# Mutating a nanobody against the phosphocarrier protein HPr

The target was the phosphocarrier protein HPr from Planctomycetota.

Target sequence: MPVYHATRIVVVRHADGLHARPAEMVARQAMQYKSRVELVRDQRRIDARSILNILTLGAECGVQLIVEAEGDDADAAVEAIARLIESEFTTEAPSHEQRPCGDGG

Starting nanobody, numbered sequentially along the chain: EVQLVESGGGLVQPGGSLRLSCAASGRTSSISYMGWFRQAPGQEREFVALIKWSGGRPDYSDSAKGRFTISRDNAKNTVYLQMNSLKPEDTGVYFCAAVDTDVPNGHYWGQGTQVTVSS

Co-folded model of the target and the binder:
Amino acid sequence: MPVYHATRIVVVRHADGLHARPAEMVARQAMQYKSRVELVRDQRRIDARSILNILTLGAECGVQLIVEAEGDDADAAVEAIARLIESEFTTEAPSHEQRPCGDGG
Amino acid sequence: EVQLVESGGGLVQPGGSLRLSCAASGRTSSISYMGWFRQAPGQEREFVALIKWSGGRPDYSDSAKGRFTISRDNAKNTVYLQMNSLKPEDTGVYFCAAVDTDVPNGHYWGQGTQVTVSS
Repeated sequence: MPVYHATRIVVVRHADGLHARPAEMVARQAMQYKSRVELVRDQRRIDARSILNILTLGAECGVQLIVEAEGDDADAAVEAIARLIESEFTTEAPSHEQRPCGDGG
Repeated sequence: EVQLVESGGGLVQPGGSLRLSCAASGRTSSISYMGWFRQAPGQEREFVALIKWSGGRPDYSDSAKGRFTISRDNAKNTVYLQMNSLKPEDTGVYFCAAVDTDVPNGHYWGQGTQVTVSS
């Protein structure tokens, strides 16, 4: 079986950034794939299966990240993780009148 | 470097309560998050609760929500975990964790404190 590499650029869309709950969701999702998944911000590369490592990125709303994966299911892994990072993580937020992030980006 | 010291663990009956404390020392001025993970024998360490140091709503795991409360005392660089309605499945070693987003790979663990919920 060939080993695949996949990458995708994403922008954090959650108003509070990749705080602990979104970071936990990303980590849980990354554990579902055989591929090694990493998140990259500038010069920092971290293991996407680690909540604490994700939090060290300090990825606020609007921050650009690269999702990288290597393995048999690399494409699927990157797609799943990218969707989570680009989604509004459900926290039962009440307001619907504004976008999750400002337009700074 | 940051040192984390947990306390408050022990043996308690089902339905009981415990309060864990974690004091941070060393280079604490840029800590961004503090909180708690736990690990049962043979299991991976799992998230319990985290709080952002600058303020805001704490994050809880589904198993902790409604029963556990994390709080902080900024003057003492200490976080607390109030655990109520404890169940046998809450048994494990509870680890304090801290995150410093100004330091590459800046995260720290305490040594852990044992919580045993048993009749």

Every structure and binding outcome here was predicted by computation, and none came from an assay.

## Asp59Gln, Ala97Ser, Asn105Gly and Gly106Ser

My guess from the predictions was that these four mutations greatly weakened binding relative to the starting nanobody, which remained the current lead. Asp59 in CDR2 had hydrogen-bonded to the target's His19 and Ala20 backbone, while Ala97 in CDR3 lay against target Leu52. The other two residues had only grazed the target. The mutant could not be placed reliably, and I could not single out a cause.

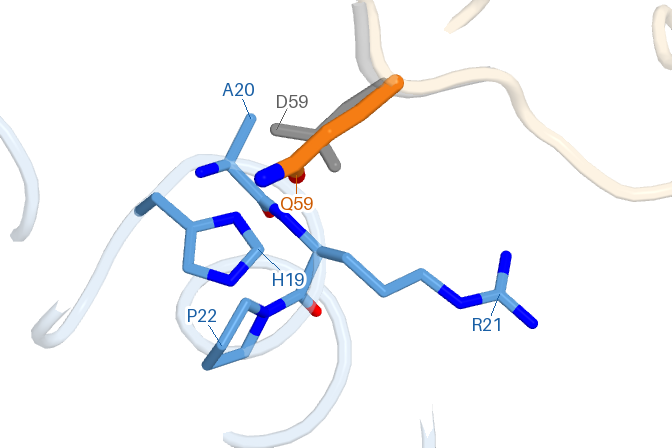
Asp59Gln is laid onto the earlier pose near target His19, Ala20 and Arg21, with the old side chain gray, the new one orange and target residues blue. Throughout, dashed lines are the polar contacts of just the one model drawn; some don't hold up in repeat predictions, and the text doesn't count them.

## Asn105Asp

Asn105Asp rendered the binder neither more nor less potent in the prediction, and was set aside. This CDR3 asparagine had brushed the target's Ile46, Asn53 and Thr56, whereas aspartate brushed only Asn53. So marginal a position apparently had room for a charge.

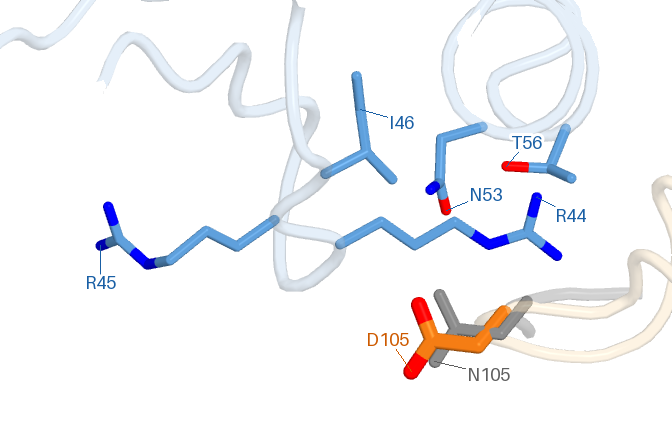
Asn105Asp is shown with target Ile46, Asn53 and Thr56.

## Tyr33Arg, Leu50Ile, Thr101Pro and Pro104Leu

After these mutations, the binder was predicted to hold on more loosely than the current lead. Tyr33 in CDR1 had rested on target Leu55, and Leu50 in CDR2 on Ala20. In CDR3, Thr101 had met target Thr56 and Gly58, and Pro104 had skimmed Arg44. Proline might have constrained the loop, but without a dependable structure I could not apportion blame.

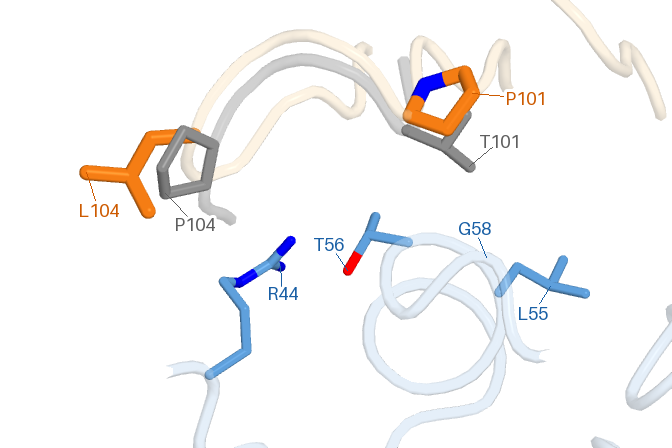
Thr101Pro and Pro104Leu appear with target Arg44, Leu55, Thr56 and Gly58.

## Leu50Phe, Asp59Tyr, Gly106Ala and His107Ile

This mutant was expected to bind less avidly than the current lead. It put two aromatic rings where the binder had met target Ala20, and removed CDR3 His107, which had touched target Leu52 and hydrogen-bonded to Asn53. Crowding or lost hydrogen bonds were both plausible causes, but the binding arrangement was uncertain.

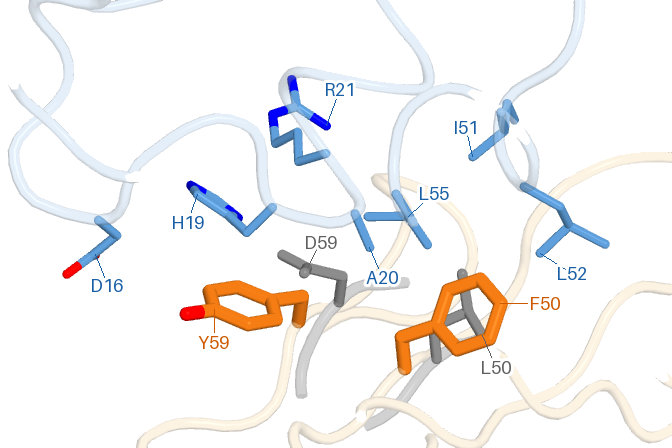
Asp59Tyr and Leu50Phe are shown with target His19, Ala20, Arg21 and Leu55.

## Val99Phe

With Val99Phe applied, predicted binding went down sharply. This CDR3 valine had nestled against the target's Leu52, Leu55 and Thr56, a largely hydrophobic helical patch. Phenylalanine is hydrophobic too, so I inferred that size or shape was the problem, although no trustworthy structure showed a clash.

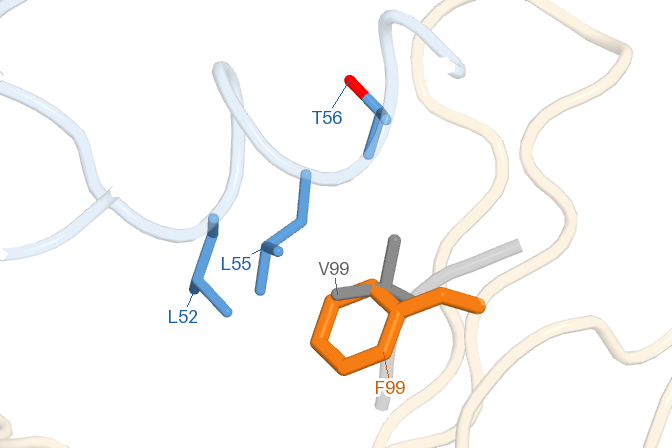
Val99Phe is shown with target Leu52, Leu55 and Thr56.

## Tyr33Ser

For the modelled complex, Tyr33Ser was an affinity-neutral change, and it was not kept. Serine gave up the ring's contact with target Leu55 and found no lasting replacement. That contact evidently contributed little.

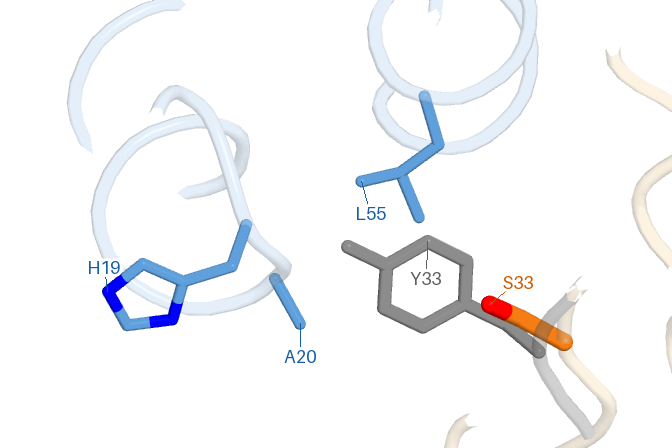
Tyr33Ser appears with target His19, Ala20 and Leu55.

## Thr101Val

My reading of the prediction was that Thr101Val weakened binding. Threonine had lain against target Thr56 and Gly58, and valine has nearly the same shape with a methyl replacing the hydroxyl. This suggested that polarity mattered here, though the mutant's placement was too doubtful to confirm it.

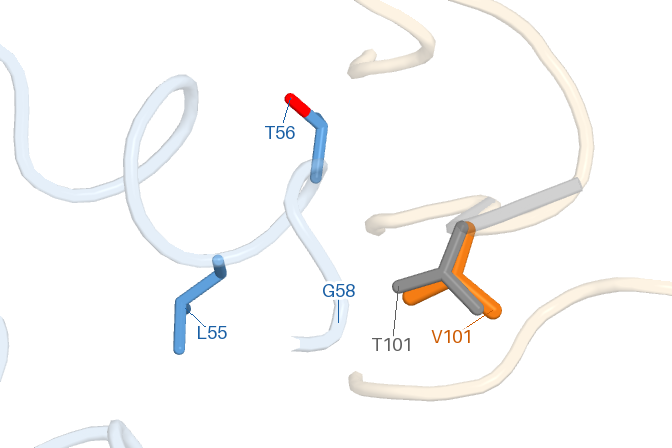
Thr101Val is shown with target Leu55, Thr56 and Gly58.

## Asp59Thr

Asp59Thr left the binder about as potent as the current lead in the prediction, so aspartate stayed. The hydrogen bonds to target His19 and Ala20 disappeared, as did one from the binder's Tyr60 backbone to target Arg21. Threonine instead leaned on Ala20 and Arg21, which perhaps compensated.

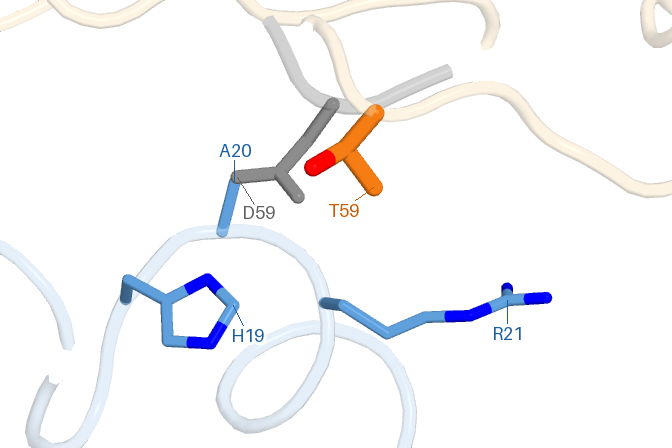
Asp59Thr appears with target His19, Ala20 and Arg21.

## Thr101Gln

After Thr101Gln, the binder was predicted to grip the target more tightly, and this design became the current lead. Residue 101 traded its contacts with target Thr56 and Gly58 for a hydrogen bond from its own backbone to Arg44, while binder Tyr60 lost its bond to Arg21. A longer, flexible polar side chain may have let the loop settle better.

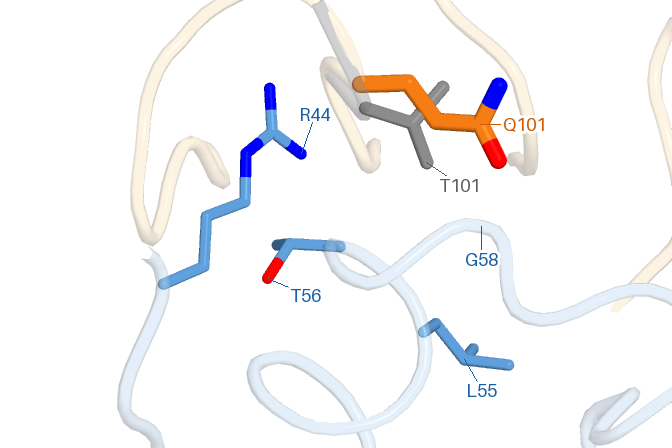
Thr101Gln is shown with target Arg44, Leu55, Thr56 and Gly58.

## Asp102Ser

The Asp102Ser mutant was expected to bind much as the current lead did, and was not retained. Both side chains only grazed target Arg44, so the CDR3 charge probably did little. Elsewhere, binder Gln101 gained a hydrogen bond to the target's Leu55 backbone, while losses included binder Arg57's salt bridge to target Asp16.

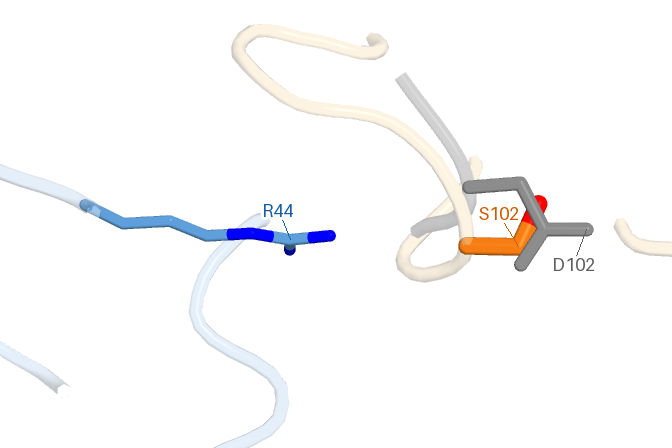
Asp102Ser appears with target Arg44.

## Asn105Asp with Gln101 in place

When Asn105Asp was applied to this lead, predicted binding stayed flat, and the lead stood. Asparagine had sat against target Ile46 and Asn53, but aspartate merely brushed Asn53. Binder Gln101 gained contact with target Thr56 and a hydrogen bond to the Leu55 backbone, possibly offsetting that loss.

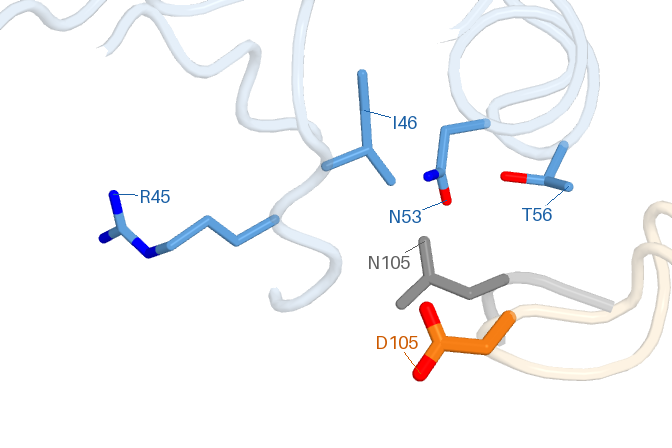
Asn105Asp is shown with target Arg45, Ile46, Asn53 and Thr56.

## Arg57Trp

In the modelled complex, Arg57Trp was affinity-neutral, so arginine remained. This CDR2 residue had formed a salt bridge with target Asp16 but also lay near the target's positively charged Arg99. Tryptophan made no persistent contact, so it may have removed an attraction and a repulsion together.

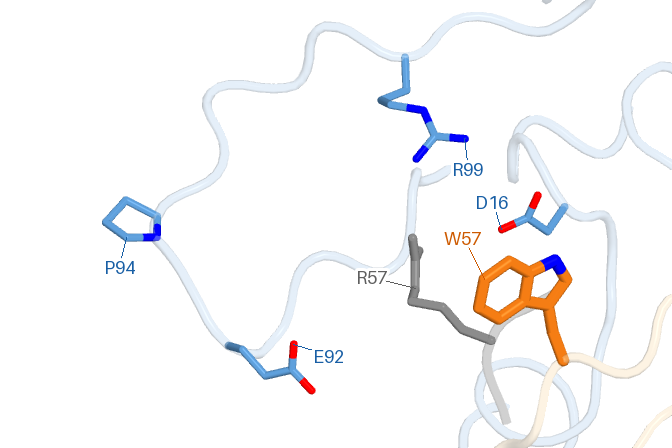
Arg57Trp appears with target Asp16, Glu92, Pro94 and Arg99.

## Leu50Tyr and Gly106Tyr

My expectation from the modelling was that this pair severely weakened binding. Leu50 had fitted against target Ala20, and Gly106 had just reached Thr56. Either ring might have been too large, but the mutations came together and gave no reliable complex.

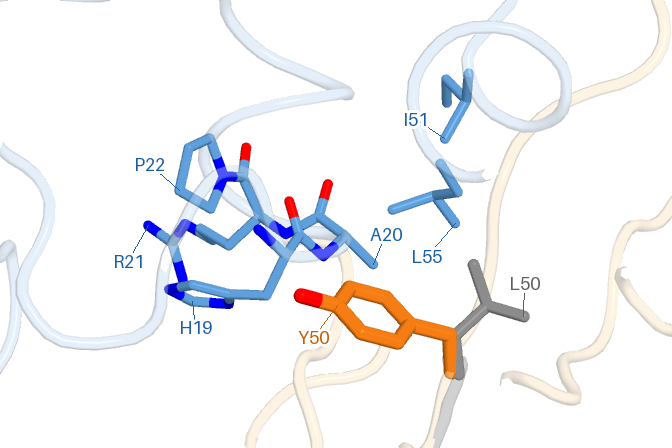
Leu50Tyr is laid onto the earlier pose near target His19, Ala20, Ile51 and Leu55.

## Pro104Tyr and His107Tyr

These two mutations rendered the binder more potent in the prediction, and both joined the current lead. Pro104 had made no lasting contact, whereas Tyr104 lay against target Arg44 and hydrogen-bonded to the Arg45 backbone. Tyr107 lost histidine's hydrogen bond to target Asn53 but covered Leu52, Asn53 and Thr56.

Binder Gln101 also engaged target Thr56 and the Leu55 backbone, while Asp59 lost some contact with His19. Broad rings suit both an arginine's flat face and an exposed leucine, but I could not credit either tyrosine alone.

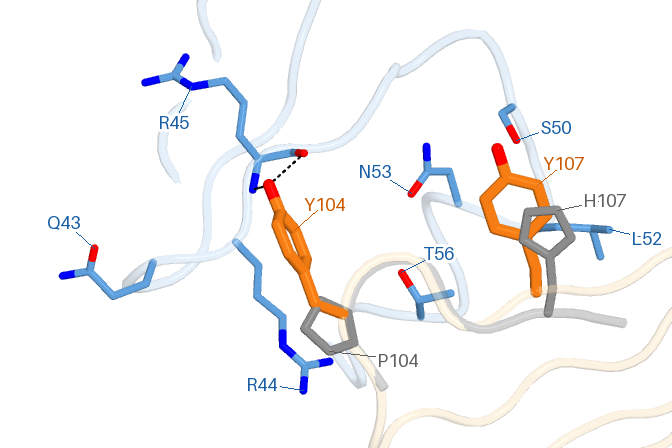
His107Tyr and Pro104Tyr are shown with target Arg44, Arg45, Leu52, Asn53 and Thr56.

## Gln101Tyr

After Gln101Tyr, the binder was predicted to hold on far more loosely than the current lead. Tyrosine kept the backbone bond to target Arg44 and the contact with Gly58, but lost Thr56 and the hydrogen bond to the Leu55 backbone. A new contact between binder Tyr33 and target His19 did not compensate. Taken with valine's result, this suggested that position 101 needed a polar side chain without a bulky ring.

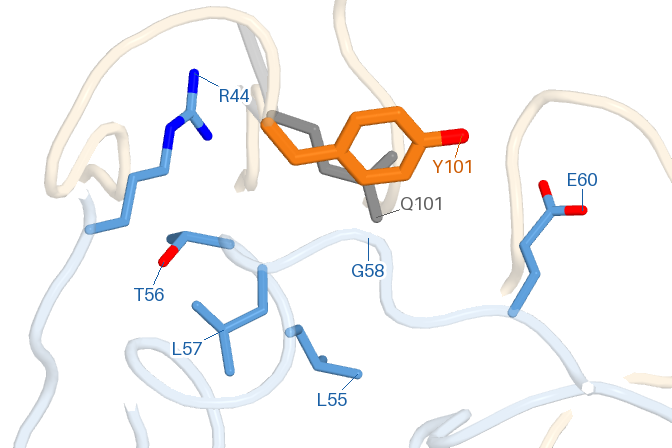
Gln101Tyr appears with target Arg44, Leu55, Thr56 and Gly58.

## Gly55Ser, Asp102Ser, Val103Ile and Asn105Asp

This mutant was expected to bind more avidly, and it became the current lead. Residue 55 in CDR2 still had no stable contact, and Ser102 and Asp105 stayed marginal. Ile103 brushed target Thr56 as well as Arg44, and binder Arg57 added contact with target Asp16. These small shifts did not explain the gain. Asp102Ser and Asn105Asp had each been neutral alone, though in earlier leads.

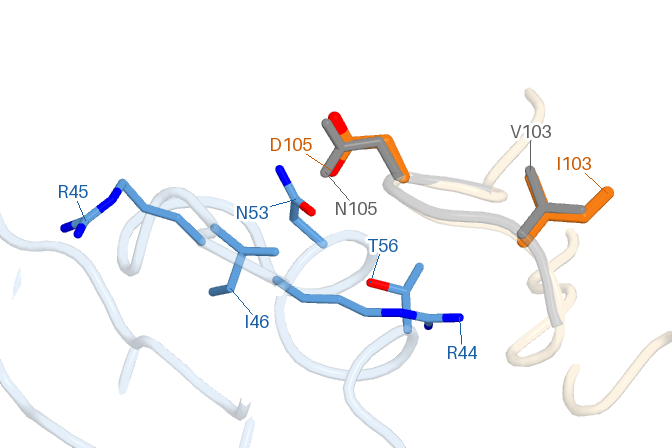
Asn105Asp and Val103Ile are shown with target Arg44, Ile46, Asn53 and Thr56.

## Tyr33Phe and Tyr107Pro

With this pair applied, predicted binding fell steeply. Phe33 kept target Leu55 and added His19, but Pro107 retained only Leu52, losing Asn53 and Thr56. Binder Gln101 also lost target Gly58, and Tyr104 lost its bond to Arg45. Since position 33 had tolerated serine, I suspected that proline distorted CDR3, though it was never tested alone.

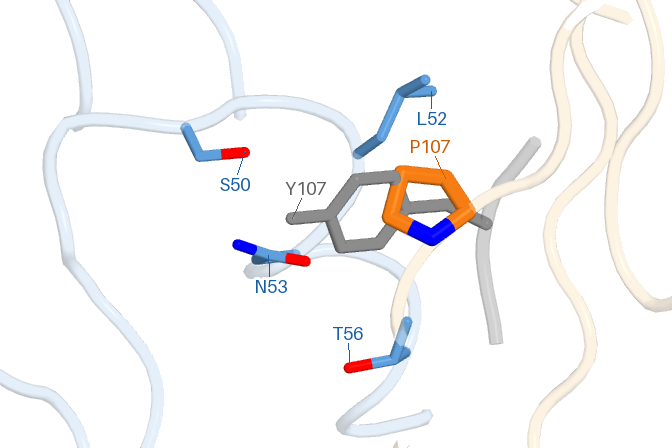
Tyr107Pro appears with target Ser50, Leu52, Asn53 and Thr56.

## The final design and what HPr favored

The best design carried Gly55Ser, Thr101Gln, Asp102Ser, Val103Ile, Pro104Tyr, Asn105Asp and His107Tyr. It was predicted to bind far better than the starting nanobody, with a confidently modelled interface.

Final sequence: EVQLVESGGGLVQPGGSLRLSCAASGRTSSISYMGWFRQAPGQEREFVALIKWSSGRPDYSDSAKGRFTISRDNAKNTVYLQMNSLKPEDTGVYFCAAVDQSIYDGYYWGQGTQVTVSS

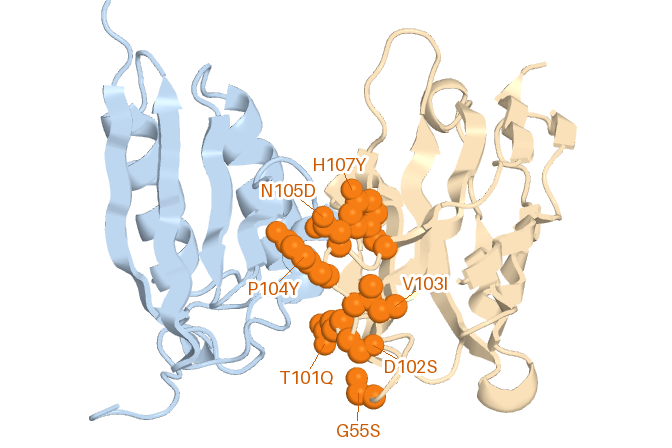
The whole final complex shows the target in pale blue, the binder in pale orange and side chains differing from the start as orange spheres.

The predictions favored a hydrophobic cover for the target's Ile51, Leu52 and Leu55, supplied by the binder's Phe37, Phe47, Ala97, Val99, Tyr107 and Trp109. Next to it, they favored a flexible polar glutamine at binder position 101, hydrogen-bonding to target Arg44 and the Leu55 backbone. Tyrosines at 104 and 107 were favored as a pair, reaching target Arg44 and Arg45 and the helix around Asn53.

Binder Leu50 and Asp59 met target Ala20, and Lys52 and Arg57 formed salt bridges with target Glu60 and Asp16. Binder positions 33, 57, 59, 102 and 105 each tolerated a substitution, so they appeared less demanding.

The predictions argued most clearly against phenylalanine at binder position 99 and valine or tyrosine at 101. Rings at 50 or 106 and proline at 101 or 107 were also disfavored, but only in combination with other mutations.